Q: The target is acyl-coenzyme A thioesterase THEM4 from Carboxydothermus: MNEEEKSPNYCFACGKDNPYGLKLEFSYINDEAVAEFTARPEHQGYNGVMHGGLIATLLDEAMAQWLSFNGVRAVTAEMSIKFKKPVPIGVPLTVKGKMIYKKRKIYEMEGYVFGPEEQILAFAVAKFWQTEGEK

The starting binder is a nanobody, numbered sequentially along its chain: QVQLVESGGGLVQAGGSLRLSCAASGSISDFDILGWYRQAPGKQREVVATSLDSGNAMYADSVKGRFTISRDNDKNTVDLQMNNLKPEDTADYYCRAVELTYSSGILEYWGQGTQVTVSS

The predicted pose of the binder on its target:
């Protein structure tokens, strides 16, 4: 990728220069994209619980980061989310993304938000469309 | 450990219907993600349908409107109703189940497959 096609530093999810962003930092471990995250009060939706849309952002970014680690540029085409349990503000989370299957330019991805003691709080299945691999 | 066994495959003429079933050795209610995949000879395995624990389902574009994934609590199965079958649906069909009760140990199970052949 040329320098103009690098991920923007202003990405709400992972951009280091976005003053209001989540600043997620992912590592690639055992074929999974993994980040630690603790929601702050400004991320809440209702009564000290993380906003559902921001939970979706965690899931989407985890899946996108897996693709990025594997050299795939892609956009989210479809995502289905299960909110199993509330995600409390101030509680350490582990966010993971992995690829399940690829057919041509479509990647089937899964994402997960785990709380303390490895409790599953939310998960998603998504389709990503590869936009361009190389020029 | 959990075992998944597919059944219901066979030979059918184009335009026909088949119902695949995947029986689990444990309760299907223990799984957060259930799905059907297929692999035609010489091709990569592809997703057909995925059912989330909430009952939401996602389908491959090639099967939307023709295939329906469902959970049958009475039979303890996840089923794939396949209508208006086409020769390009010919493949081995595999059941997948995922239990998300472990954080770093996402528990994934696959069946052995059932063959579907659609004659033109």
């Amino acid at each position: 990728m040329n320098e103009e096609e690098k991920s923007p530093n202003y990405c709400f999810a992972c951009g280091k220069d976005n003053p209001y962003g989540l600043k997620l930092e992912f590592s690639y471990i055992n074929d999974e994209a993994v980040a630690e995250f603790t929601a702050r009060p400004e991320h809440q939706g209702y009564n000290g619980v993380m906003h559902g849309g921001l939970i979706a952002t965690l899931l989407d970014e985890a899946m996108a980061q897996w693709l990025s680690f594997n050299g795939v540029r892609a956009v989210t085409a479809e995502m289905s989310i299960k909110f199993k349990k509330p995600v409390p503000i101030g509680v350490p989370l582990t966010v993971k993304g992995k690829m399940i299957y690829k057919k041509r330019k479509i990647y089937e991805m899964e994402g997960y938000v785990f709380g303390p003691e490895e409790q599953i709080l939310a998960f998603a299945v998504a389709k990503f469309w590869q936009t361009e691999g190389e020029k | 450990q959990v075992q998944l066994v597919e059944s219901g495959g066979g030979l059918v003429q184009a335009g026909g219907s088949l119902r695949l079933s995947c029986a689990a050795s444990g309760s299907i209610s223990d799984f957060d993600i259930l799905g059907w995949y297929r692999q035609a000879p010489g091709k990569q395995r592809e997703v057909v349908a995925t059912s989330l624990d909430s009952g939401n389902a996602m389908y491959a574009d090639s099967v939307k409107g023709r295939f329906t994934i469902s959970r049958d609590n009475d039979k303890n199965t996840v089923d794939l109703q396949m209508n208006n079958l086409k020769p390009e649906d010919t493949a081995d069909y595999y059941c997948r189940a995922v239990e998300l009760t472990y954080s770093s140990g996402i528990l994934e199970y696959w069946g052995q497959g059932t063959q579907v052949t659609v004659s033109s």

A: All structures and outcomes here are computed predictions, not laboratory measurements.

Q: How does the first round, D32G+D53V in the binder, turn out?

A: It is disfavored by the calculation, so the start remains the running best. In CDR1, D32 forms a salt bridge with target K84 and rests against F123, while binder D53 only grazes the target. The variant has no reliable pose. Losing the bridge is a plausible cause, but the two swaps cannot be separated.

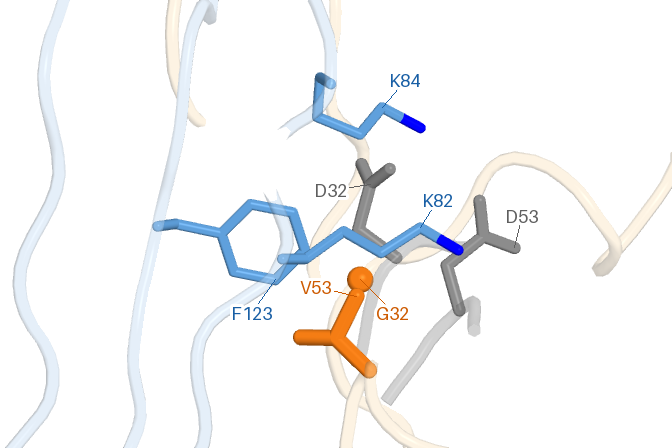
D32G+D53V near target K82, K84 and F123, with old side chains gray, new ones orange and target residues blue. Each close-up shows one of several predicted models, with close polar atoms joined by dashes; only those that persist from model to model count as bonds in the text.

Q: What about L52I?

A: By the model, this variant is more likely to bind, and it becomes the running best. The CDR2 leucine lies against target S80, I81, F123 and V125; isoleucine keeps these and adds K82. Nearby, binder N56 gains a hydrogen bond to target S80, while binder S54 loses contact with K82. Branching closer to the backbone may fit this largely hydrophobic patch better.

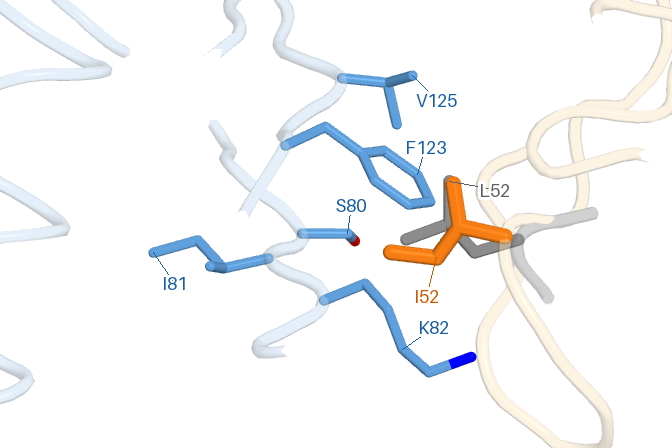
L52I among target S80, I81, K82, F123 and V125.

Q: And I33G+L100I+S103R?

A: The calculation strongly disfavors the set, and it is dropped. Binder I33 in CDR1 contacts target E110, F123 and V125. In CDR3, L100 covers target Y112, I120 and F123, and S103 brushes target E118. The variant cannot be placed with confidence. Glycine might leave a hollow over F123, though any of the swaps could contribute.

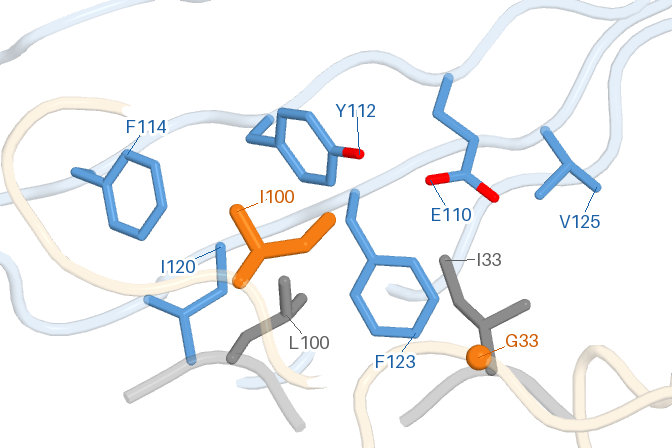
I33G and L100I overlaid on the earlier pose, near target E110, Y112, I120, F123 and V125.

Q: What does Y59D+E99Q+I106V do?

A: It is favored by the calculation, and all three swaps carry forward. Binder position 59 in CDR2 keeps its backbone hydrogen bond to target K127. In CDR3, position 99 has no stable contact either way, and V106 meets target Y112 as isoleucine does. The hydrogen bond to target S80 passes from binder N56 to the backbone of A57. These small shifts do not clearly explain the gain.

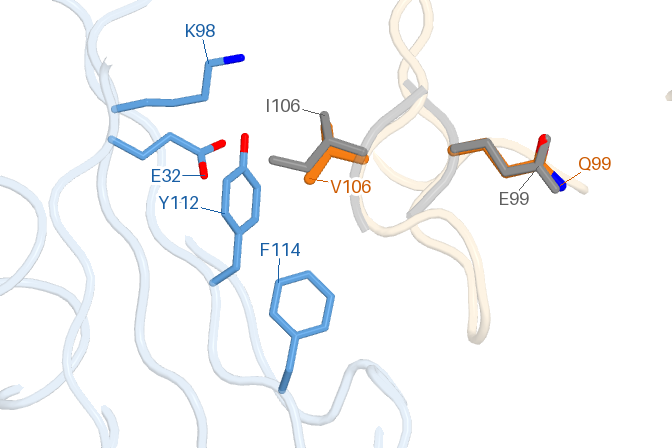
E99Q and I106V with target E32, K98, Y112 and F114.

Q: How does I33L fare?

A: The model makes binding much less likely, so I33 stays. Isoleucine sits against target E110, F123 and V125, whereas leucine yields no trustworthy pose. The two are equal in size and similarly hydrophobic, which suggests that shape matters here.

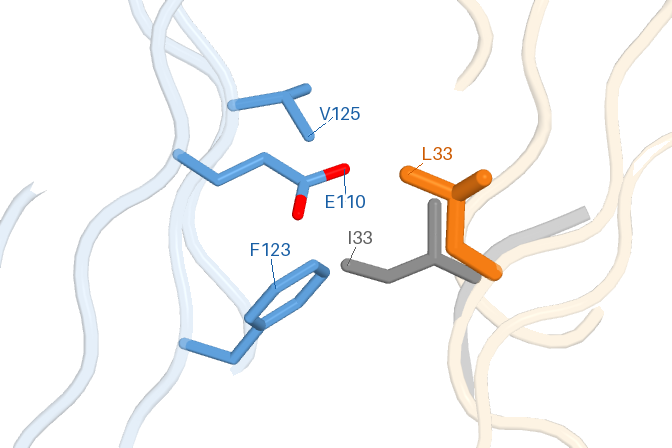
I33L beside target E110, F123 and V125.

Q: What happens with R96L?

A: That swap is heavily disfavored and set aside. The CDR3 arginine lies along target I100 and forms a salt bridge with target E110. With leucine, the model settles on no clear pose, perhaps because a purely hydrocarbon side chain leaves E110 without its charged partner.

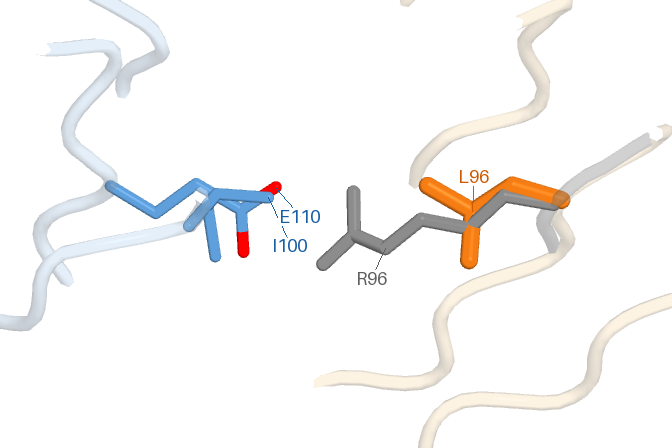
R96L overlaid on the earlier pose, with target I100 and E110.

Q: And Y102S?

A: The calculation favors it, giving a new running best. The CDR3 tyrosine leans on target Q119, while serine only skims target E118. The contacts do not account for the improvement, although this spot may prefer a small side chain.

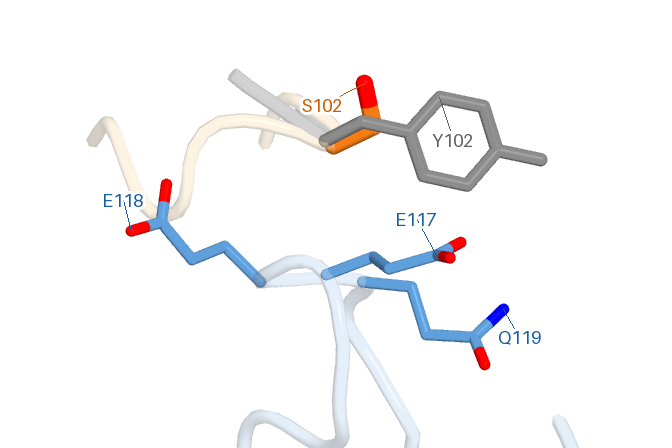
Y102S near target E117, E118 and Q119.

Q: What comes of D59W?

A: The variant is less likely to bind, by the model, and D59 is retained. The backbone hydrogen bond to target K127 survives, as it does with tyrosine or aspartate. Binder Q44 gains a hydrogen bond to the backbone of target K102, but binder A57 loses its bond to target S80. The bulky ring may nudge CDR2 out of position.

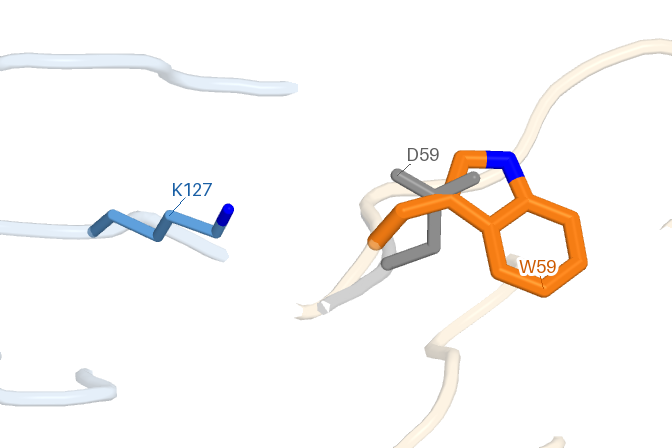
D59W beside target K127.

Q: How about I52D?

A: It is strongly disfavored, leaving the running best unchanged. Isoleucine's contacts with target S80, I81, K82, F123 and V125 give way to an uncertain pose. Burying a carboxylate against phenylalanine and valine is probably costly, since it must shed water to sit there.

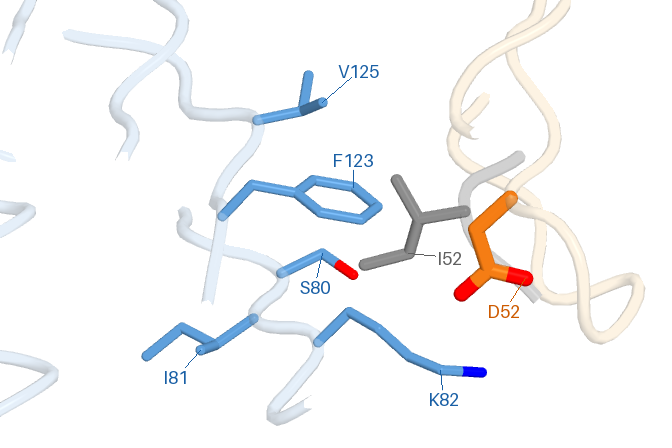
I52D with target S80, I81, K82, F123 and V125.

Q: What is the result for D32Q+R96F+T101F?

A: Binding is far less likely by the model, and none of the swaps is kept. Binder D32 and R96 form salt bridges with target K84 and E110 respectively, while T101 in CDR3 hardly reaches target E118. No dependable pose emerges. Removing both charges is a likely reason, though this round isolates neither.

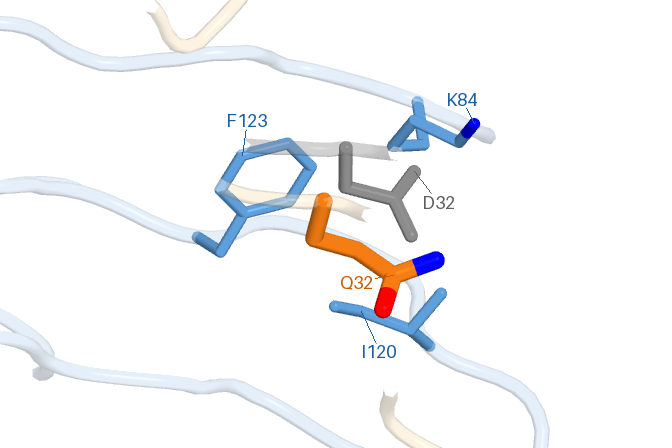
D32Q near target K84, I120 and F123.

Q: And L34V?

A: The calculation is essentially indifferent, and L34 stays. Neither side chain at this CDR1 position makes steady contact with the target. The salt bridge from binder D61 to target K127 disappears without evident cost.

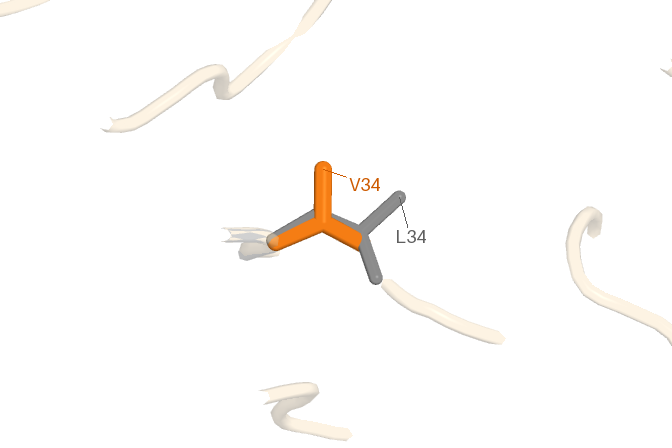
L34V, with no target residue close enough to draw.

Q: What about L100I+T101L?

A: This pair is favored and joins the running best. Binder I100 keeps leucine's contacts with target Y112, I120 and F123 and also reaches F114. Binder L101, like threonine, only grazes target E118. In the framework, E46 now presses against target K103 and K64 forms a salt bridge with target E78, although D61 also comes near that like-charged glutamate. Fuller coverage of the aromatic patch may help, but neither swap earns the credit alone. L100I also appears in the third round, which hints that its companions cause the loss there.

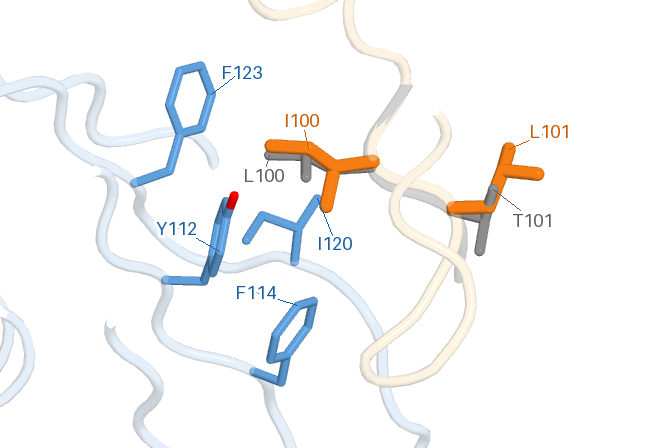
L100I+T101L with target Y112, F114, I120 and F123.

Q: How does I52Q compare?

A: By the model it is much less likely to bind, so isoleucine remains. Glutamine hydrogen-bonds to target S80, including its backbone, and still touches F123, but gives up I81, K82 and V125. Binder T50 also loses target V125, and binder A57 its bond to S80. New contacts elsewhere, with target E78 and E118, do not compensate. Together with I52D, this suggests that position 52 needs hydrophobic packing more than polar bonds.

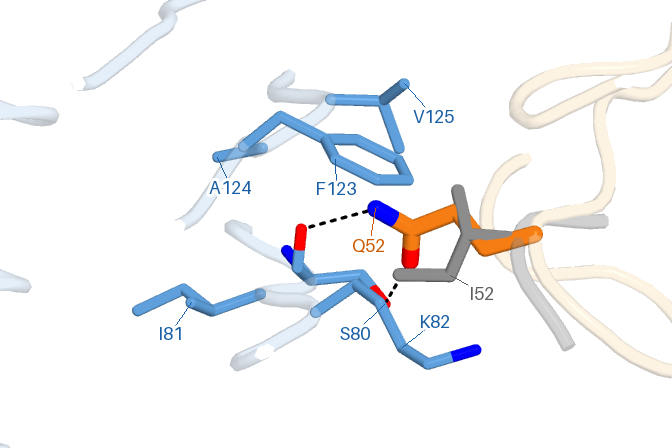
I52Q among target S80, I81, K82, F123 and V125.

Q: What does D32Y give?

A: The calculation disfavors it by a wide margin, and D32 stays. Tyrosine lies against target K84, I120 and F123 but cannot replace the salt bridge to K84. The bridges from binder D61 to target K127 and binder K64 to target E78 vanish too, although binder M58 gains contact with E78. Every variant lacking D32 fares worse, so its charge probably matters.

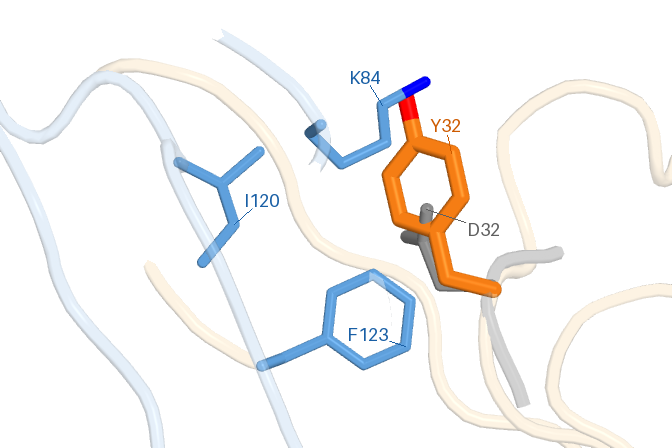
D32Y beside target K84, I120 and F123.

Q: And M58Y+I100R+L101I?

A: This combination is far less likely to bind, by the model, and is discarded. M58 in CDR2 stretches over target E108, V125, A126 and K127, binder I100 occupies the aromatic patch, and binder L101 has only a glancing contact. The variant has no reliable placement. Arginine may put charge on a nonpolar surface, or tyrosine may be too rigid to replace methionine; the round cannot tell which.

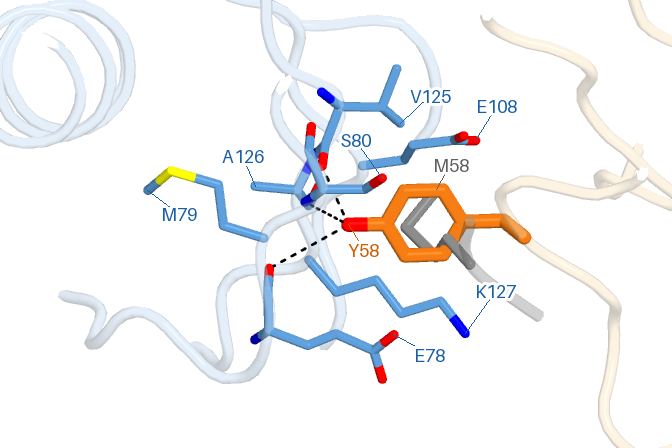
M58Y near target E78, S80, E108, V125, A126 and K127.

Q: What happens with S102M?

A: It is sharply disfavored, and serine is kept. Serine scarcely touches target F114 and E118, whereas methionine settles against E118. Meanwhile, a salt bridge that the running best makes from binder D53 to target K82 is lost. Since tyrosine also trails serine, bulk here may disturb how the binder sits.

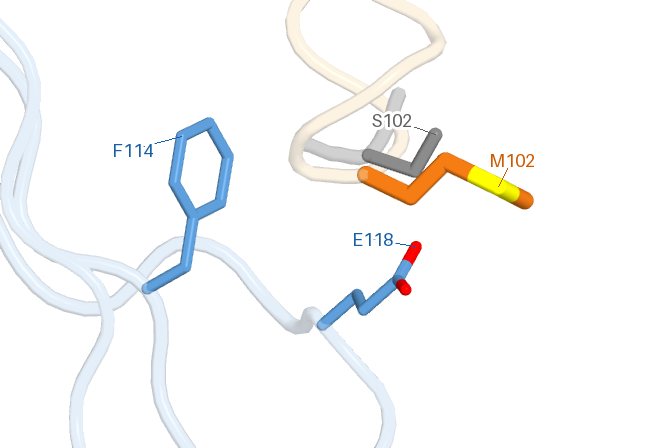
S102M beside target F114 and E118.

Q: Which design is best overall?

A: The one carrying L52I+Y59D+E99Q+L100I+T101L+Y102S+I106V, which by the model is much more likely to bind than the start: QVQLVESGGGLVQAGGSLRLSCAASGSISDFDILGWYRQAPGKQREVVATSIDSGNAMDADSVKGRFTISRDNDKNTVDLQMNNLKPEDTADYYCRAVQILSSSGVLEYWGQGTQVTVSS

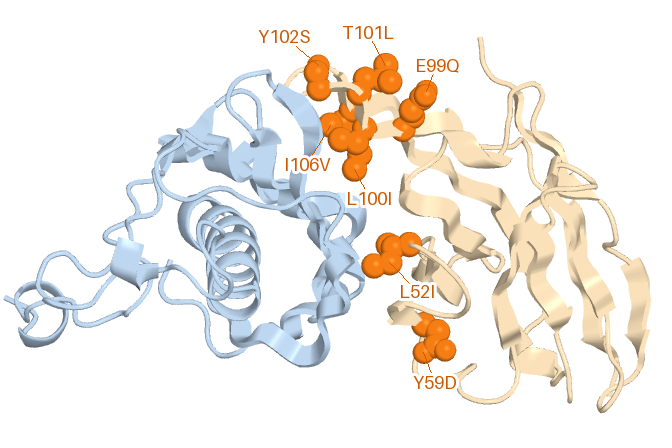
The final complex, with the target pale blue, the binder pale orange and side chains that differ from the start as orange spheres.

Q: So what does this target want from a binder?

A: The predictions favor branched hydrophobic side chains on the target's strands: binder I33 and I52 over target F123 and V125, and binder I100 against target Y112, F114, I120 and F123. Isoleucine is preferred to leucine at 33 and 52, while the evidence at 100 comes from combined swaps.

Around that core they favor complementary charges, especially binder D32 facing target K84 and binder R96 facing target E110. In the modelled complex, CDR2 adds M58 packing, a salt bridge from D53 to target K82, and backbone hydrogen bonds from A57 and D59 to target S80 and K127. Framework residues Y37, R45, E46 and W110 meet the target around Y101, K103 and E108, though no swap tests them.

The predictions also favor a small serine at binder 102. They weigh against polar replacements at 52, tryptophan at 59, and giving up the charges at 32 or 96, even for a side chain that touches more of the target.